# Nanobody variants against a *Streptomyces hirsutus* ANTAR domain-containing protein

The target was an ANTAR domain-containing protein from *Streptomyces hirsutus*.

Target sequence: MGCAAGPAVDRARGLLMAAHGCDSDTAWLILREASRLSGAPLRTVAAAVTTDADRAGPRPPEEVRKALVTALAHHLRPPRAGTDPKGADPGTPHR

Starting nanobody, numbered sequentially along the chain: DVQLVESGGGLVQPGGSLRLSCAASESISSIYYIAWYRQGPGEQRELVAVILDTGGTMYADSVKGRFTISRDNAKNMVYLLMSNLRPEDTAVYYCNRLFGGPWGQGTQVTVSS

Predicted starting complex, target first:
Amino acid sequence: MGCAAGPAVDRARGLLMAAHGCDSDTAWLILREASRLSGAPLRTVAAAVTTDADRAGPRPPEEVRKALVTALAHHLRPPRAGTDPKGADPGTPHR
Amino acid sequence: DVQLVESGGGLVQPGGSLRLSCAASESISSIYYIAWYRQGPGEQRELVAVILDTGGTMYADSVKGRFTISRDNAKNMVYLLMSNLRPEDTAVYYCNRLFGGPWGQGTQVTVSS
């Protein structure tokens, strides 16, 4: 027993961190968003990651695979709009 | 483990084009995701493009509209066609499976006049 994540999700998080250099929170957000987008349980999304990494196990549903790619794109892009105005000037005062 | 070997890098002028190749040691038809990454000097490796086994694609915003990823399952090849190259595209480019696999040596792309 531990976190609600379980061993499969923990391993998938580690694989994401290793493959993409993201932190643990970002890896978690990727898995959760992929679960939300695909409608699949978190463990199923995690299995899709580990199945690809291990090249073993059942082929994940295409919707899960697409959701993973979409979530990666959402959470691994460089800092952009939504946090600071398009003004990348560091000296711009908050508004 | 499938071995993925990068090639096609070189020195190119701004605005130029290059096609990178990723040769696989075995059939790629069962590999669900293949991706190109790049790592510039002093930077973290970043995801550039992904192609699914079904042909779907994703691109980082910084390269969207300039780069095209494609795959040829019959030749066990994945390509990254890079157009309108900029100095900030200078990096070592790697291909790998999206969720695992060892990193290759990469192929250097240098965009400079």

All structures and binding outcomes here came from computed predictions, not from measurement.

## Side chains around target D52 and R65

The CDR3 edit F99E ranked far lower than the starting design. F99 had rested against target L16, V49, D52, L68 and L72 and made a backbone hydrogen bond to D52. With glutamate, the complex could not be modelled reliably. A carboxylate was probably ill suited to a largely nonpolar site whose one charged residue was also acidic.

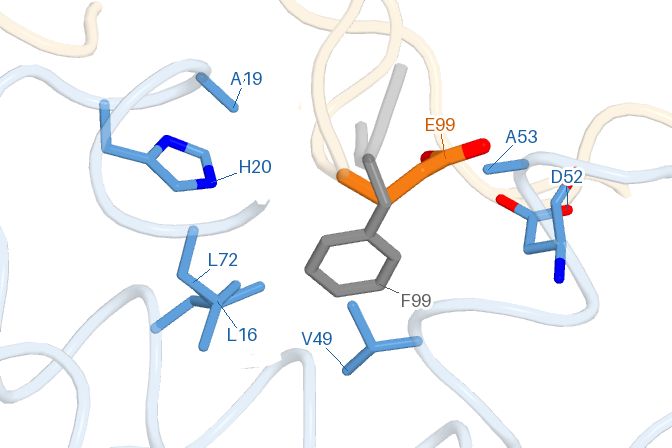
The F99E site near target L16, V49, D52 and L72, with the old side chain in gray, the new one in orange and target residues in blue. Dashes in these pictures mark polar contacts in a single prediction; a bond that most other predictions lack is treated as absent in the text.

Y33Q, in CDR1, made the modelled interaction much stronger. The tyrosine had lain against target D52, R65 and V69, whereas glutamine hydrogen-bonded to both D52 and R65. An amide can donate to a carboxylate while accepting from an arginine, which plausibly suited this oppositely charged pair. The neighbouring binder residue Y32 also gained contact with target P58 and hydrogen bonds to the R59 backbone and to R65. This variant became the best design so far.

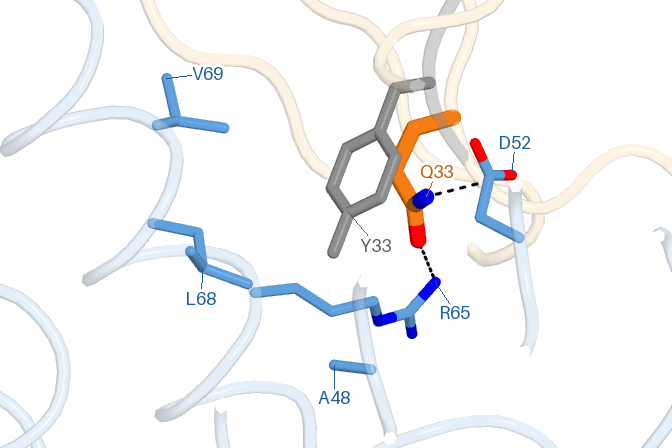
Y33Q shown with target D52, R65, L68 and V69.

Lengthening a CDR2 side chain with D53E was predicted to impair binding. Like the aspartate, glutamate formed salt bridges with target R59 and R65. However, the backbone of binder Y32 lost its hydrogen bond to R65, and binder T54 came away from R59. The extra methylene may have preserved the charge pairing at the expense of the surrounding fit, and D53 was retained.

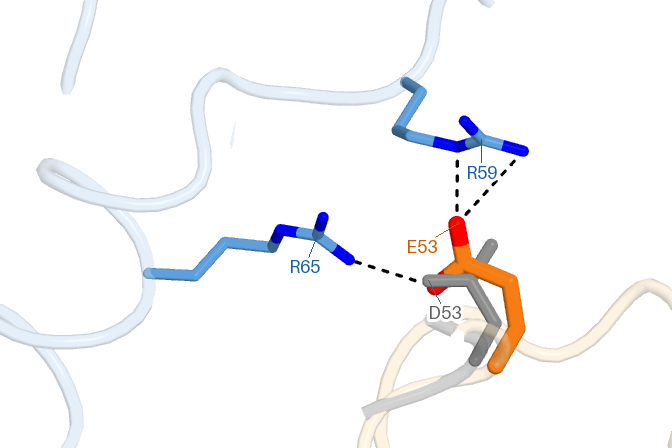
D53E shown with target R59 and R65.

The L98R variant, altered in CDR3, ranked lower than the best design so far. Leucine had contacted target L72 and made a backbone hydrogen bond to target H20. Arginine instead formed a salt bridge with target D52, and the nanobody shifted. New contacts appeared with target A19, A53 and K66, but binder Q33 lost its bonds to D52 and R65. The salt bridge apparently did not repay the loss of the earlier arrangement.

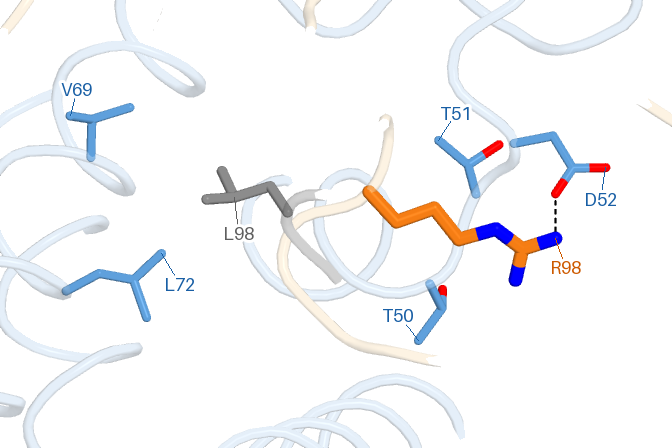
L98R shown with target T51, D52, V69 and L72.

## CDR3 against the target helices

F99A was expected to enhance affinity and was carried forward alongside Y33Q. Alanine gave up the ring's contacts with target L16, V49, L68 and L72, kept the backbone hydrogen bond to target D52, and touched target A53. Binder L98 now contacted D52 and added its own backbone bond to it, while binder D1 gained a salt bridge with target R55. Removing the ring may have let the loop's main chain settle against D52, a gain that seemed to outweigh the lost hydrophobic contact.

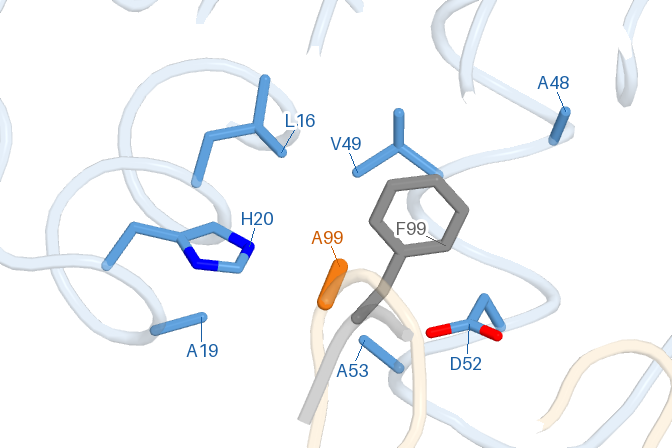
F99A shown with target L16, V49, D52 and A53.

With L98Y, the modelled interaction became much weaker than in the Y33Q/F99A design. Tyrosine still contacted target D52 and L72, and it reached target L68. It lost leucine's contact with target V69 and the backbone bond to D52, and binder Q33 no longer bonded to D52 or R65. The larger, rigid side chain probably disturbed this polar cluster, so leucine stayed.

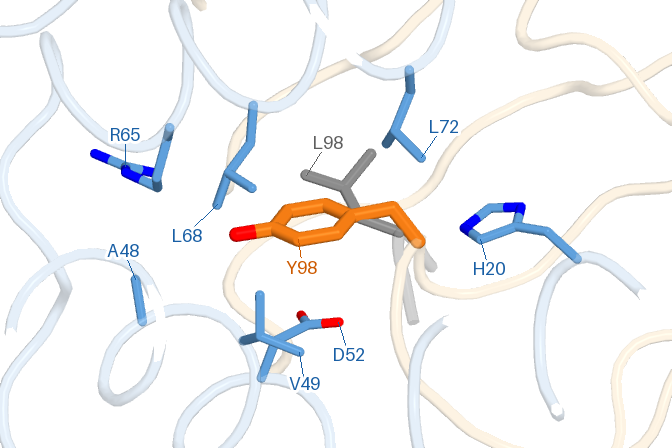
L98Y shown with target H20, D52, R65, L68 and L72.

A99L was predicted to impair binding severely. Leucine kept the backbone bond to target D52 and reached target V49, where alanine had touched target A53. Binder L98 lost both its contact and its backbone bond with D52, and the salt bridge between binder D1 and target R55 disappeared. These were the very interactions gained on replacing phenylalanine, which supported the inference that bulk at position 99 hindered the loop's approach. Alanine was kept.

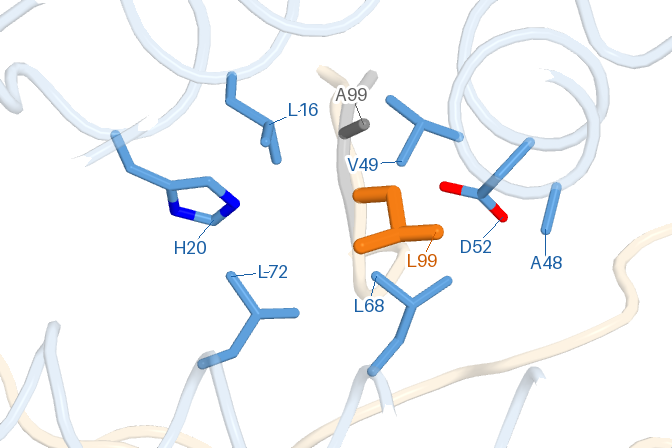
A99L shown with target L16, V49, D52 and L68.

## CDR1 near target R55 and the end of CDR3

The CDR1 edit S30N left predicted binding essentially unchanged. Serine had only grazed target R55, and asparagine made no consistent contact with the target. Exchanging small polar residues at the rim of the interface appeared to matter little, and the edit was not adopted.

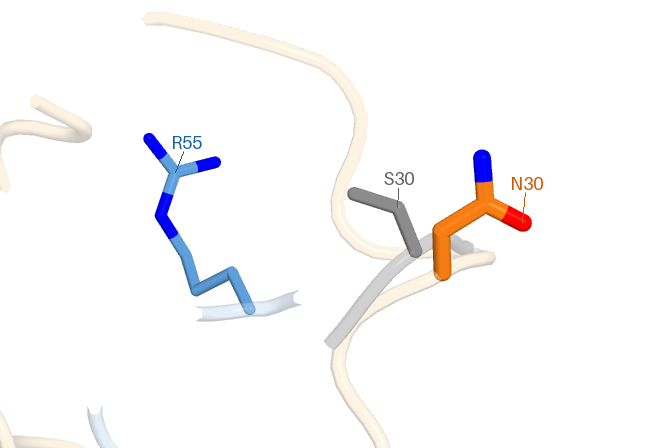
S30N shown with target R55.

G100V, in CDR3, ranked about level with the best design so far. Glycine had made only marginal contact with target A19 and D52, while valine rested against target A53. The position evidently had room for a modest nonpolar side chain, but the added contact brought no clear advantage, and glycine remained.

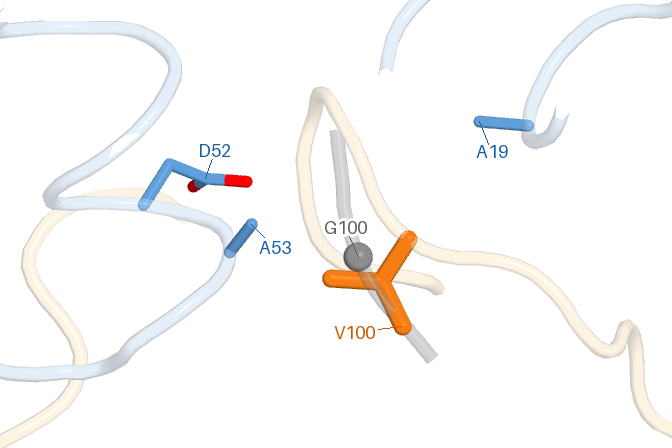
G100V shown with target A19, D52 and A53.

At the next CDR3 position, G101T was predicted to improve binding. Glycine had had no persistent partner, whereas threonine lay against target A19. In CDR2, binder L52 also regained a contact with target R65 that had been lost with F99A. Threonine may have helped by covering the small alanine side chain, by restraining a flexible stretch of loop, or both. Y33Q/F99A/G101T became the best design so far.

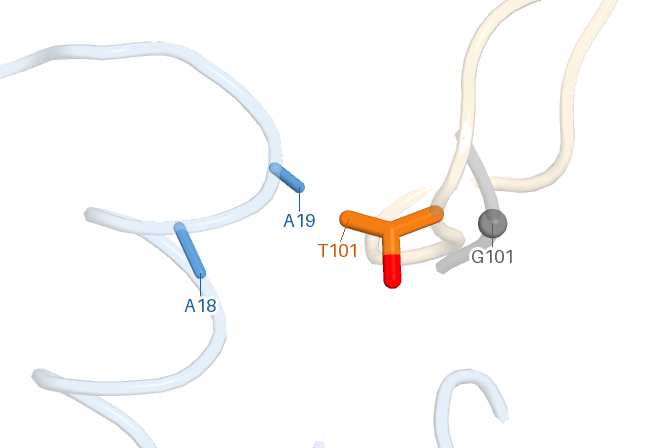
G101T shown with target A18 and A19.

## CDR2 along target residues 59 to 70

D53S was expected to reduce affinity sharply, and it was not carried forward. The aspartate had formed salt bridges with target R59 and R65, and without it no trustworthy binding arrangement emerged. Serine is uncharged and shorter, so it could hardly have satisfied the arginines in the same way. Together with D53E, this suggested that the site favoured both a negative charge and the particular reach of aspartate.

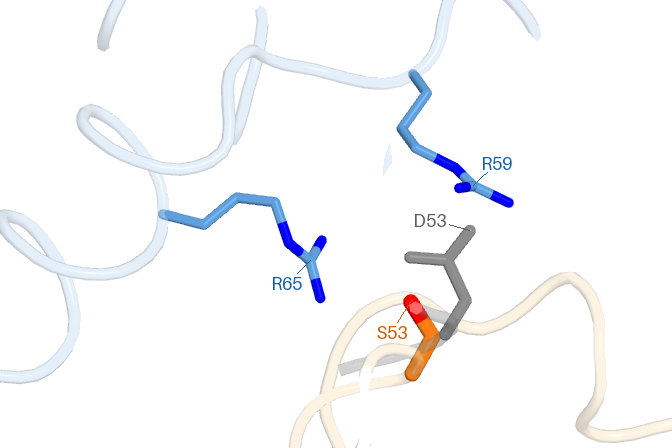
D53S shown with target R59 and R65.

The modelled interaction weakened with V50M. Both valine and methionine contacted target V69, so the differences lay elsewhere. Some contacts were added, including that of binder M58 with target T70. However, binder L98 lost V69, binder Q33 lost its bond to target R65, and binder Y32 lost its bond to the target R59 backbone. The longer side chain may have crowded its neighbours around V69, and valine was retained.

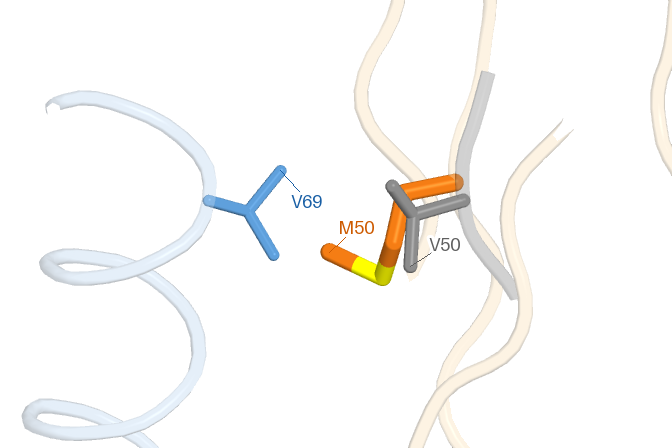
V50M shown with target V69.

M58Q made no appreciable difference to the ranking. Glutamine preserved methionine's contacts with target K66 and V69 and added a hydrogen bond to target T70. That bond may only have offset the cost of drawing a polar group out of water. The position seemed to accept either side chain, and methionine stayed in place.

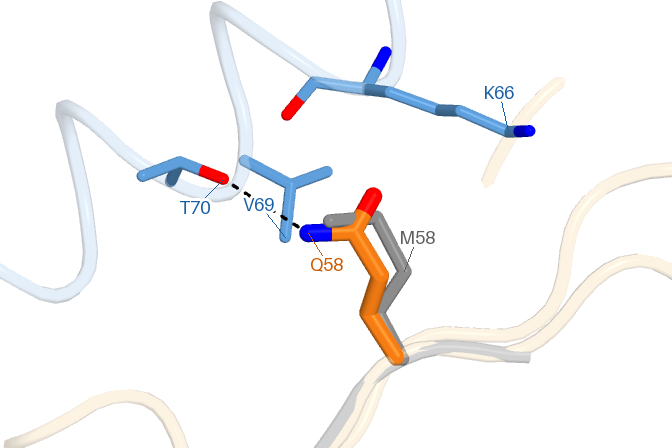
M58Q shown with target K66, V69 and T70.

## CDR3 beside target H20 and D52

L98F ranked lower than the best design so far. Phenylalanine kept leucine's backbone bonds to target H20 and D52 and its contacts with D52, L68, V69 and L72, and it also reached target L16. Yet binder Q33 lost its bonds to D52 and R65, and binder Y32 lost its bond to the target R59 backbone. As with tyrosine, a ring here appeared to unsettle CDR1, although the contacts did not fully explain why tyrosine had been the more costly.

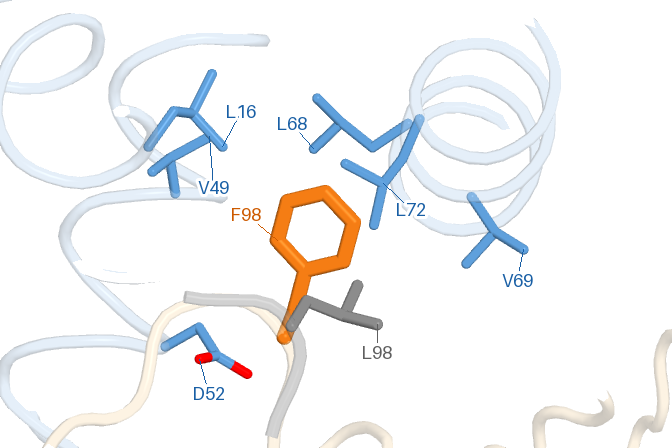
L98F shown with target L16, D52, L68, V69 and L72.

L98P was predicted to impair binding. Proline kept the backbone bond to target H20 and still touched target D52, but it no longer reached target L68, V69 or L72. The backbone bond to D52 was also lost, consistent with proline's lack of an amide hydrogen. Binder Q33 again lost its bond to target R65, as it had with every replacement of L98. Leucine therefore remained, seemingly the best match to both the nonpolar patch and the adjacent polar network.

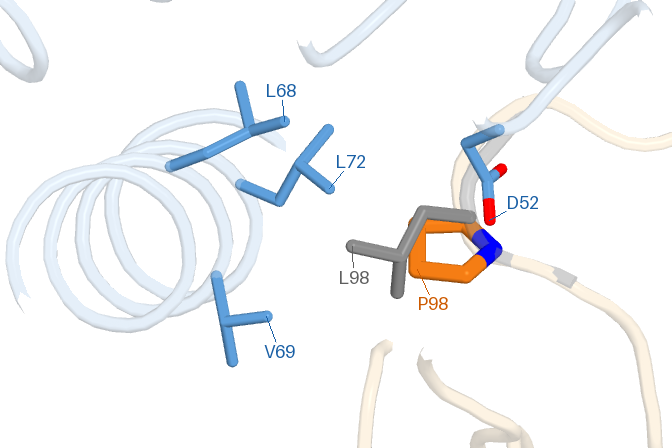
L98P shown with target D52, L68, V69 and L72.

G100E made the modelled interaction much weaker and was not kept. Like glycine, glutamate only brushed target A19 and D52, and it came near target R55 without forming a salt bridge. Binder A99 lost its contact with target A53. These small changes did not account well for so large an effect. Because valine had been tolerated, an unpaired negative charge near D52 was a more likely cause than the loss of glycine itself.

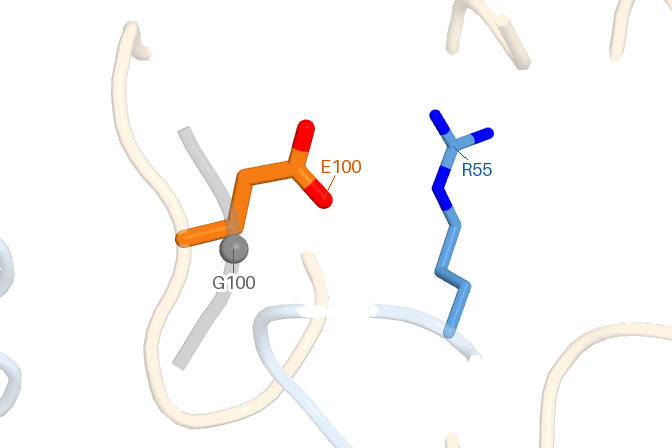
G100E shown with target R55.

## What the target wants from a binder

The best design overall was Y33Q/F99A/G101T, which ranked far higher than the starting nanobody and had a confidently predicted interface.

Final sequence: DVQLVESGGGLVQPGGSLRLSCAASESISSIYQIAWYRQGPGEQRELVAVILDTGGTMYADSVKGRFTISRDNAKNMVYLLMSNLRPEDTAVYYCNRLAGTPWGQGTQVTVSS

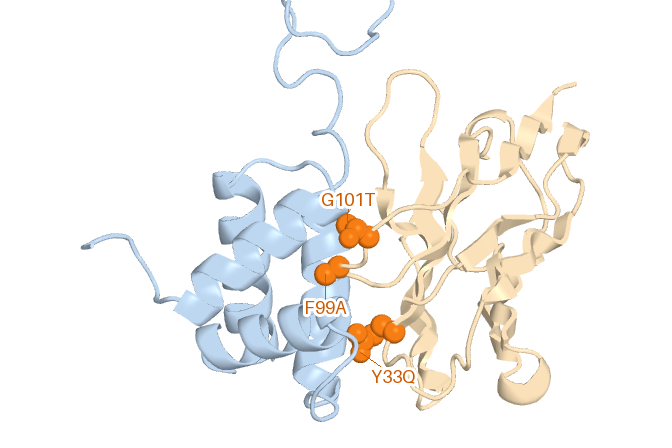
The whole final complex, with the target in pale blue, the binder in pale orange and the side chains that differ from the start as orange spheres.

The predictions favoured a polar core built around target D52, R59 and R65. Binder position 33 did best with glutamine, which bridged D52 and R65, and position 53 with aspartate, which paired with the arginines. In CDR3, they favoured leucine at 98 against target L68, V69 and L72, a small alanine at 99 with its backbone bonded to D52, and threonine at 101 against target A19. Valine was preferred to methionine at 50, while positions 30, 58 and 100 each tolerated an uncharged substitution. Binder Y32 against target residues 57 to 60, D1 and E26 paired with target R55, and R97 bonded to the backbone of target D52 and A53 also supported the modelled interface, though none was varied.

The predictions argued against glutamate at 99 or 100, large hydrophobic side chains at 99, aromatic residues, arginine or proline at 98, and either lengthening or neutralising the acid at 53. More generally, they favoured keeping the hydrogen bonds to target D52 and R65 over gaining extra hydrophobic contact at their expense.